Biochemist: An arginine, next to a lysine on a short helix, stands out at this site on a FeoA family protein from unclassified Hydrogenobaculum. The target sequence is MRLVEATQDKELKIKGYVVKGHNENPGWKRKLISMGIVPGVSVKILRKDDRNMILKVYNSRISICNCLADKVEVE

The starting nanobody, numbered sequentially rather than by an antibody scheme, is QVQLQESGGGSVQAGGSLKLSCAASGRSISIDVFGWFRQAPGQDREFVATIPYSGRAYYADSVKGRFTISRDNAKNTGYLQMNSLKPEDTAVYYCAALDADNDDTGVVFDYWGQGTQVTVSS

Computed backbone of the complex, before any changes:
């Protein structure tokens, strides 16, 4: 399941990344990694709207765009 | 190409400590993330810890507070300090590395070591 599609307030585990299309944003993996979104990490969606979401990652709260959340697979 | 070589595995009694090392070698290497994974007999490979070249380390809940991942960027070497070891920590430990410039695949870790055995007896 994609992180962008995931249920709010449910604990999710990052499974991996998904490549969509060929016109990628260079550095998207490095951006996700810098935010702590790496395989094996648990996250929770605290809020989301039509463009962005707030994630709890470890002891931090971060904002990511839905475009990046769509590159992330969770379970 | 990057080659990863783990070292520091062995046998220890419960409550003991071990420090694993992962030396990366190769031409013009850039290691954006070091990771440690482990696999016990009959189980799937399990995430242990990751550390990006800058930023904070992340840990599996089962090892938080007992394990510390670190890296020495000048030596291209990652480390896993394992304290308060338990028999359930017994596994083959694998080092993994990511070069984040490879944006055209969904592969997370590009390079894997051969593994080093850690055995914790009660």
């Amino acid at each position: 399941m994609r992180l962008v599609e995931a249920t709010q307030d449910k604990e999710l585990k990052i499974k991996g990344y998904v490549v969509k299309g060929h016109n990628e944003n260079p550095g998207w993996k490095r951006k996700l990694i810098s935010m702590g979104i790496v395989p094996g990490v648990s996250v929770k969606i605290l809020r989301k709207d039509d463009r962005n979401m707030i994630l709890k990652v470890y002891n931090s709260r971060i904002s990511i765009c839905n475009c990046l959340a769509d590159k992330v697979e969770v379970e | 190409q990057v080659q990863l070589q783990e070292s520091g595995g062995g046998s220890v009694q419960a409550g003991g400590s071990l420090k694993l090392s992962c030396a990366a070698s190769g031409r013009s290497i850039s290691i954006d993330v070091f990771g440690w994974f482990r696999q016990a007999p009959g189980q799937d490979r399990e995430f242990v810890a990751t550390i990006p070249y800058s930023g904070r380390a992340y840990y599996a809940d089962s090892v938080k507070g007992r394990f510390t991942i670190s890296r020495d960027n000048a030596k291209n070497t990652g480390y896993l300090q394992m304290n308060s070891l338990k028999p359930e920590d017994t596994a083959v430990y694998y080092c993994a590395a990511l070069d984040a410039d490879n944006d055209d695949t969904g592969v997370v870790f590009d390079y894997w070591g051969q593994g080093t055995q850690v055995t914790v007896s009660s």

How do they meet?

Structural biologist: Every structure and binding outcome here is a prediction from modeled complexes, not a measurement. That arginine, the target's R30, forms salt bridges with the binder's D32 and D101. Binder V33 and L98 rest on target I33, and the CDR3 backbone hydrogen-bonds to target K29. Each step makes substitutions in the best binder so far, the template.

Biochemist: Take Y59F in CDR2 with G106Y in CDR3. Is predicted binding up, down or flat?

Structural biologist: Down. Y59 only grazes target Y58, and G106 lies near target Y17, V19 and K29. The variant has no reliable pose, so its contacts explain nothing, and the template stays.

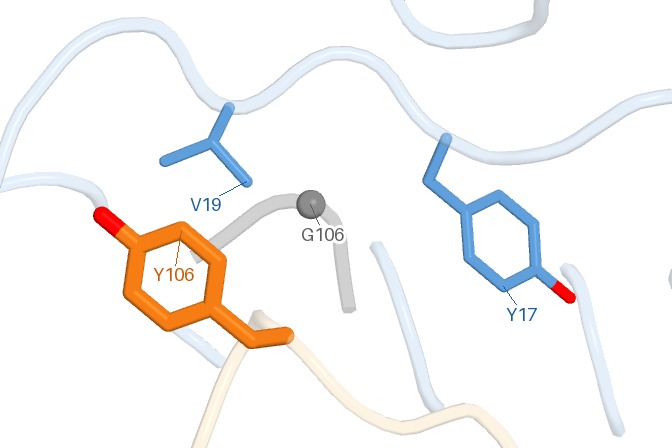
G106Y beside target Y17 and V19, with the old side chain gray, the new one orange and target residues blue. The close-ups each come from a single predicted structure, whose polar contacts are dashed; the text goes by what most predictions agree on, which may be fewer bonds.

Biochemist: Is I31E in CDR1 with P52L in CDR2 a predicted downgrade?

Structural biologist: No, an upgrade, and both carry forward. I31 has no stable contact, whereas E31 brushes target R30, although binder D32 loses its salt bridge there. Proline 52 skims target I33, and leucine also reaches V38. A greasy side chain plausibly suits that hydrophobic patch, but neither substitution can claim the gain alone.

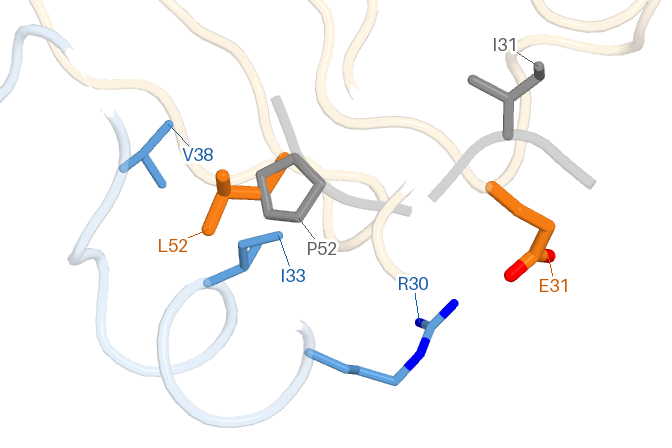
P52L and I31E with target R30, I33 and V38.

Biochemist: Does modeled binding get worse or better with D103T and F109Y, both in CDR3?

Structural biologist: Better, most likely, so both join the template. T103 gives up aspartate's hydrogen bonds to the backbone of target G27 and K29, and leans on W28 and K29. Y109 keeps phenylalanine's contact with target P39 and adds a hydrogen bond to its backbone, which the new hydroxyl makes possible. Binder E31 also forms a salt bridge with R30.

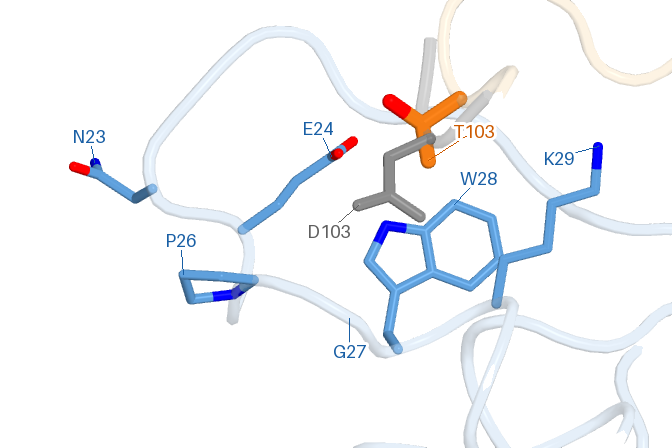
D103T with target N23, E24 and P26 through K29.

Biochemist: In deciding what to keep, should we expect Y53S in CDR2 to bind worse?

Structural biologist: No, it should bind better, and we keep it. Tyrosine lies against target I33, while serine makes no lasting contact. Binder D101 and T103 now meet target P26, so removing the ring may let CDR3 settle differently.

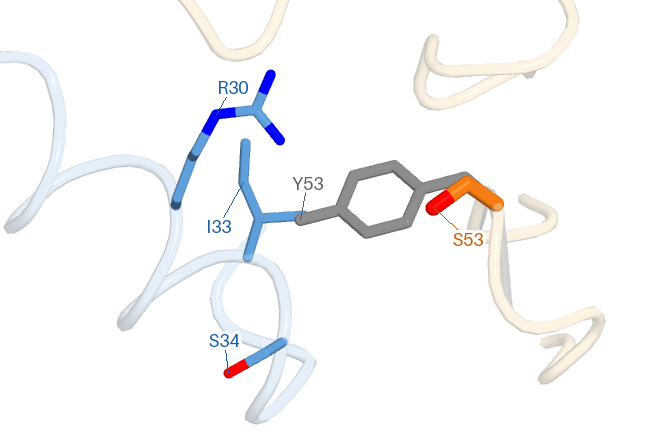
Y53S near target R30, I33 and S34.

Biochemist: Up, down or flat for D104L in CDR3?

Structural biologist: Up, in the prediction, and it enters the template. Aspartate hardly reaches target V19, but leucine nestles against H22 and N23, and binder T103 gains contact with E24. This target loop is polar, yet its ring face and carbon atoms may be easier to cover with leucine than with a charge that prefers water.

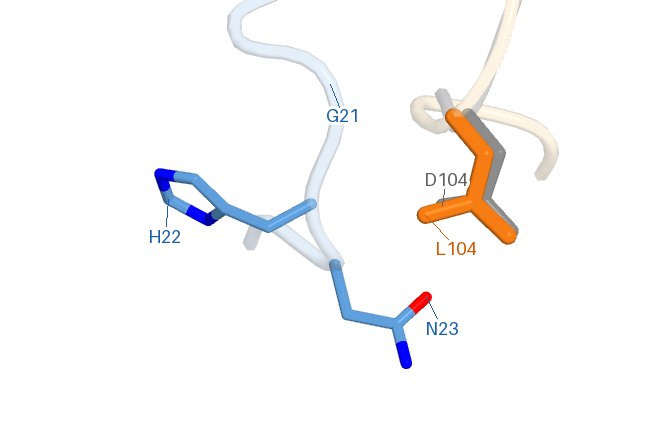
D104L against target G21, H22 and N23.

Biochemist: Would D101T in CDR3 count as a downgrade?

Structural biologist: No, essentially a lateral move in predicted binding, so D101 stays. Threonine keeps the contact with target P26 and loses the salt bridge to R30. That bridge may be worth little, since pairing charges costs them some of their hydration.

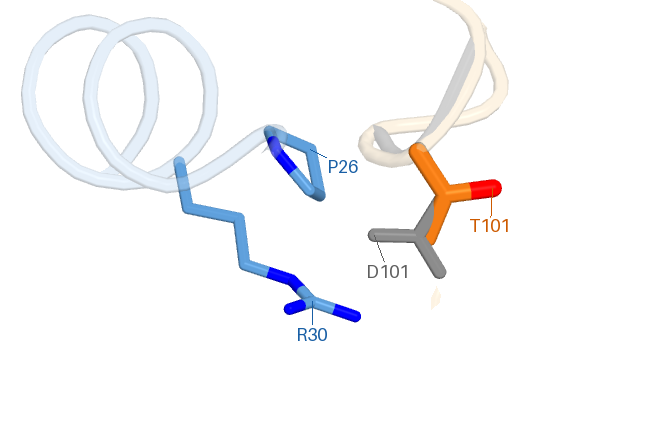
D101T with target P26 and R30.

Biochemist: Worse or better with L52R in CDR2 and D101V in CDR3?

Structural biologist: Much worse, the models suggest, and both are dropped. L52 sits on target I33, and D101 meets P26 and R30. No dependable pose emerges for the variant. Arginine seems ill suited to a hydrophobic patch near R30, but valine's share is unknown.

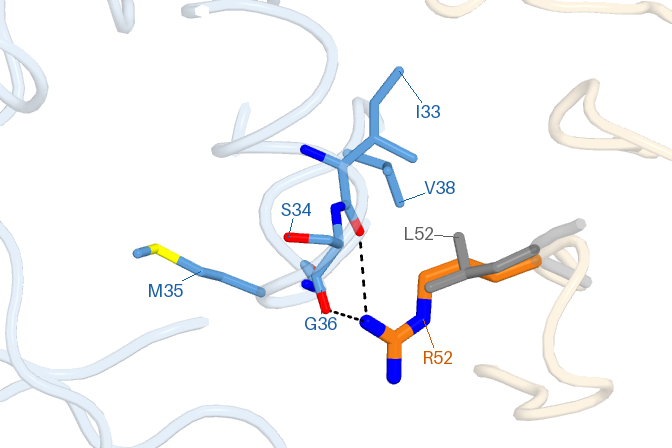
L52R beside target I33 through G36 and V38.

Biochemist: Should T50M in CDR2 with L104H in CDR3 bind worse than the template?

Structural biologist: Yes, far worse by prediction, so neither is kept. Methionine presses on target V38 and V41, which threonine only skirts. Histidine touches and hydrogen-bonds to target H22 but loses leucine's contact with N23. Crowding at 50 or poorer coverage at 104 could be responsible; the contacts don't settle it.

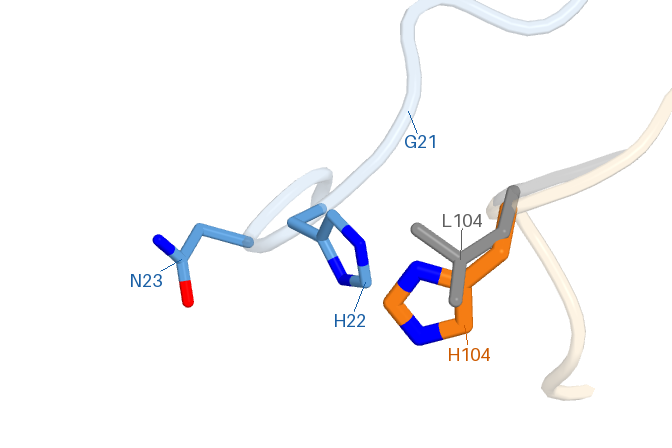
L104H with target G21, H22 and N23.

Biochemist: Which way does modeled binding go with T105S in CDR3?

Structural biologist: Flat, and the template is unchanged. Both residues merely brush target V19, so threonine's methyl group apparently contributes little.

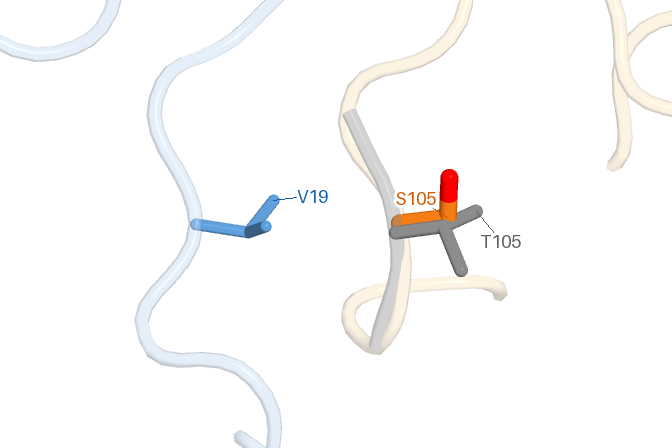
T105S near target V19.

Biochemist: Are L52N and R56K, both in CDR2, a downgrade together?

Structural biologist: Yes, a large predicted one, and we discard them. Asparagine keeps only a glancing contact with target I33, where leucine fits closely. R56 has no persistent partner in this template, and lysine scarcely reaches target S60. Lost hydrophobic contact is a plausible cause, though binder D61 also approaches the similarly charged target E11.

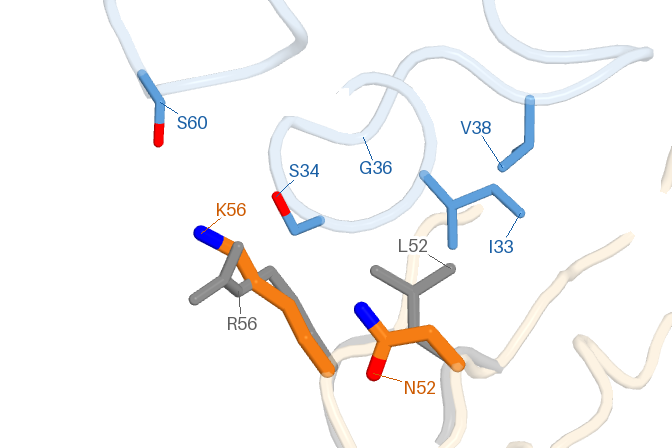
L52N and R56K with target I33, S34, G36, V38 and S60.

Biochemist: Do A100P and V108G in CDR3 make binding worse or better?

Structural biologist: Better, going by the models, and both carry forward. Alanine lightly touches the target helix, whereas proline rests against R30. Glycine surrenders valine's packing on target P39, only grazing it and K15, while binder L98 gains Y17. Proline restricts a backbone and glycine frees it, so together they may reshape the loop favorably.

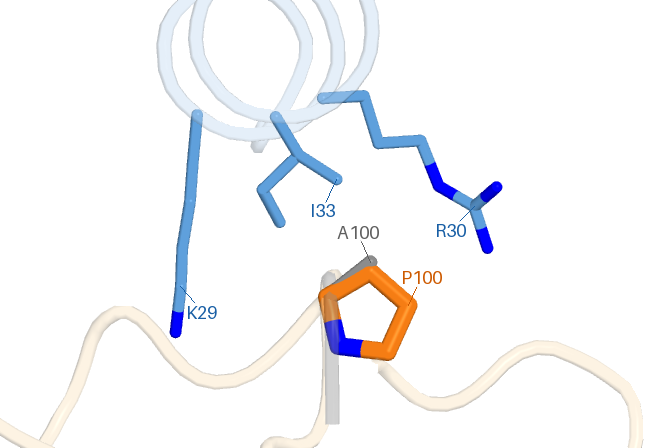
A100P beside target K29, R30 and I33.

Biochemist: Should we expect weaker binding from Y59K in CDR2 with D101M in CDR3?

Structural biologist: No, about the same, so the template stands. Lysine, like tyrosine, just skims target Y58. Methionine keeps the contact with P26, but target R30 loses its salt bridges to binder positions 101 and 31, and its contact with P100. Those bridges look dispensable here, unless something else compensates.

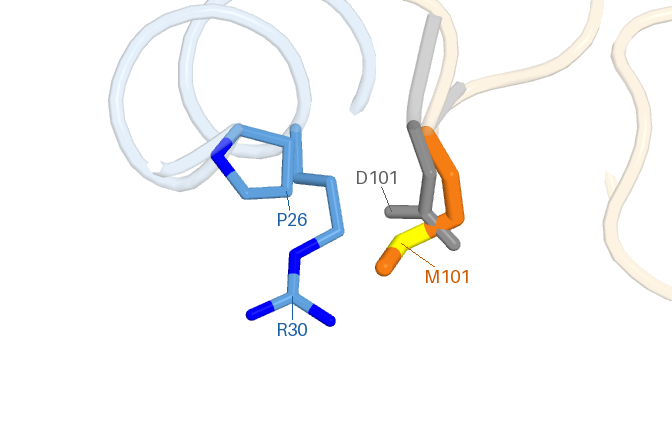
D101M with target P26 and R30.

Biochemist: Up, down or flat with V107Y in CDR3?

Structural biologist: Predicted binding goes up, and this becomes the template. Valine's backbone hydrogen-bonds to that of target Y17. Tyrosine instead lies along K15, whose long carbon chain suits an aromatic ring. Binder G108 now pairs with the K15 backbone and G106 with that of Y17, which suggests a better fit along this target strand.

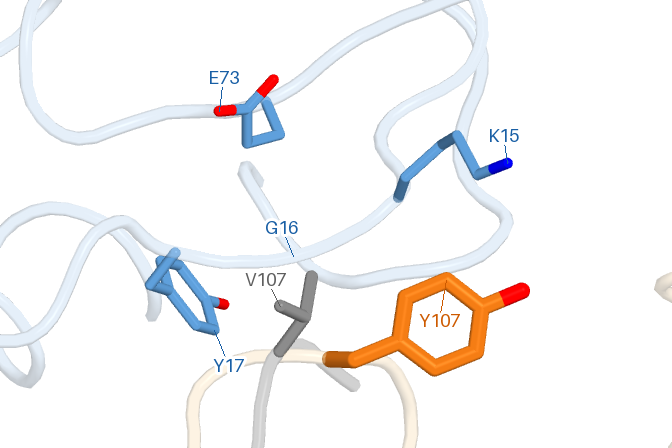
V107Y with target K15, G16, Y17 and E73.

Biochemist: Is G106D in CDR3 a downgrade?

Structural biologist: Yes, a predicted downgrade, so glycine stays. Aspartate trades the backbone pairing with target Y17 for a hydrogen bond to the V19 backbone. Binder T103 also loses its bonds to the backbone of target H22 and E24. A side chain here may disturb the loop's path.

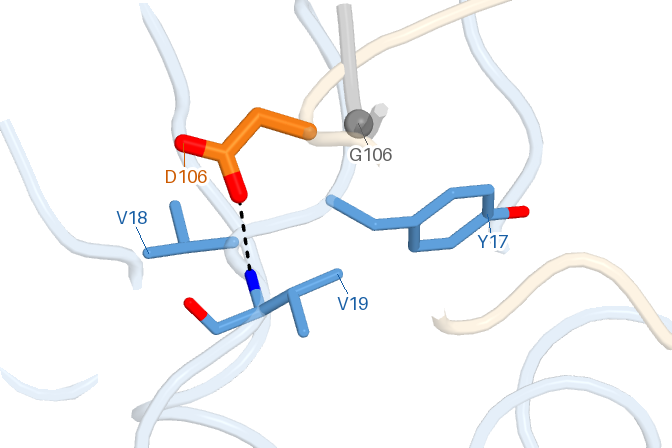
G106D beside target Y17, V18 and V19.

Biochemist: Worse or better for L52W in CDR2 with L104Y in CDR3?

Structural biologist: Worse, most likely, in the models, and neither is kept. Tryptophan extends leucine's contact with target I33 to G36 and V38 and bonds to the I33 backbone, but binder V33 loses I33 and V38. Tyrosine leaves target H22 and N23 and only brushes V19. Either ring could be too bulky.

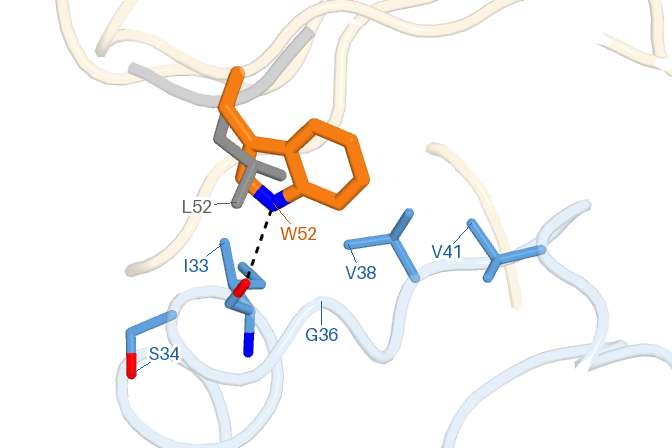
L52W with target I33, S34, G36, V38 and V41.

Biochemist: Should D101Y with G106L, both in CDR3, bind worse?

Structural biologist: Yes, worse than the template by prediction, so we drop them. Tyrosine lies against target R30, without aspartate's salt bridge or P26 contact, and binder E31 loses its bridge too. Leucine preserves the backbone pairing with target Y17, yet binder T103 again loses its bond to H22. That fits a preference for glycine, without isolating it.

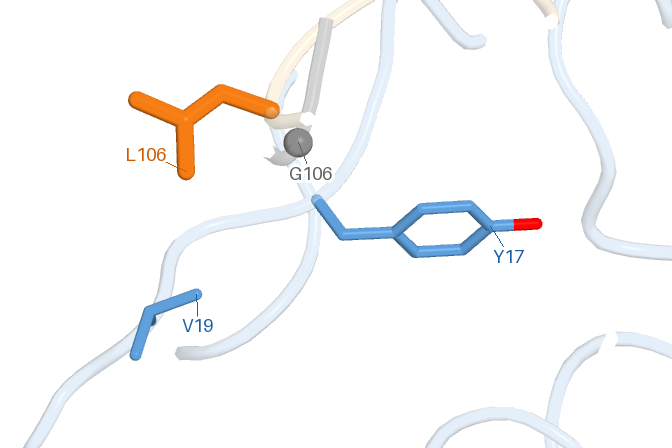
G106L beside target Y17 and V19.

Biochemist: And D110Y in CDR3: up, down or flat?

Structural biologist: Sharply down in the prediction, and the template stays. Aspartate only just reaches target K29. Tyrosine contacts target P39 and bonds to its backbone, while binder T103 loses its bonds to H22 and E24. The ring may pull CDR3 out of place, and any attraction to K29 goes as well.

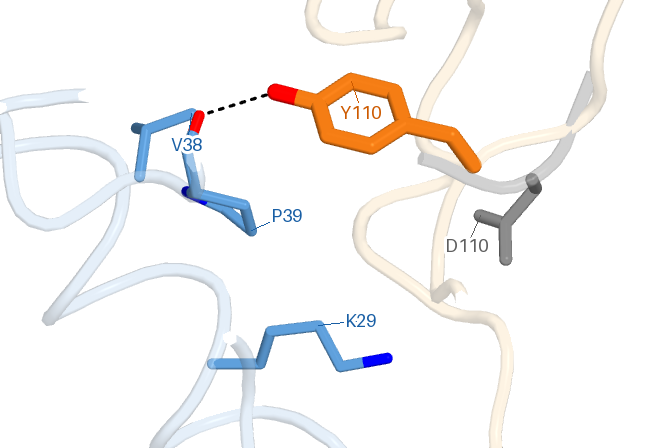
D110Y with target K29, V38 and P39.

Biochemist: Which design comes out best overall?

Structural biologist: The one carrying I31E, P52L, Y53S, A100P, D103T, D104L, V107Y, V108G and F109Y. It has a confidently modeled interface and is predicted to bind far better than the starting nanobody. Its sequence is QVQLQESGGGSVQAGGSLKLSCAASGRSISEDVFGWFRQAPGQDREFVATILSSGRAYYADSVKGRFTISRDNAKNTGYLQMNSLKPEDTAVYYCAALDPDNTLTGYGYDYWGQGTQVTVSS

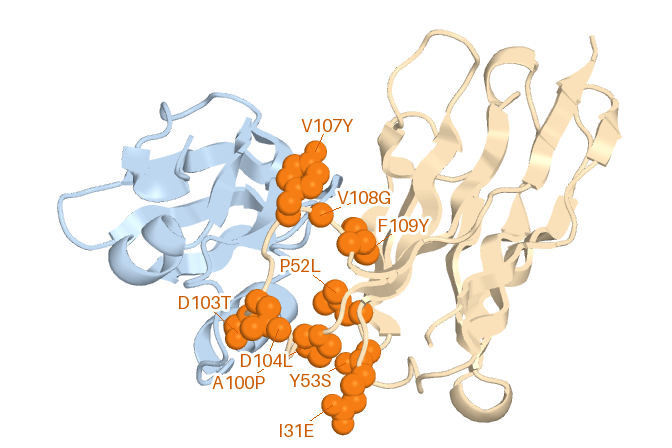
The whole final complex, with the target pale blue, the binder pale orange and side chains that differ from the start as orange spheres.

Biochemist: What does this target want from a binder?

Structural biologist: The predictions favor moderate hydrophobic side chains, binder V33, L52 and L98, on target I33, with a small serine at 53. CDR3 carries much of the rest. T103 and L104 cover the target loop from H22 to P26, and the backbone of 99 and 102 bonds to K29. Glycines at 106 and 108 pair with the target strand, flanking a tyrosine on K15, and Y109 holds P39. Binder E31 and D101 complement target R30, although 101 tolerates threonine.

The models disfavor aspartate at 106 and tyrosine at 110. Charged, polar or very large residues at 52 and rings at 104 also look risky, though those appear only in paired substitutions. Above all, avoid buying one new contact at the cost of those the rest of the loop already makes.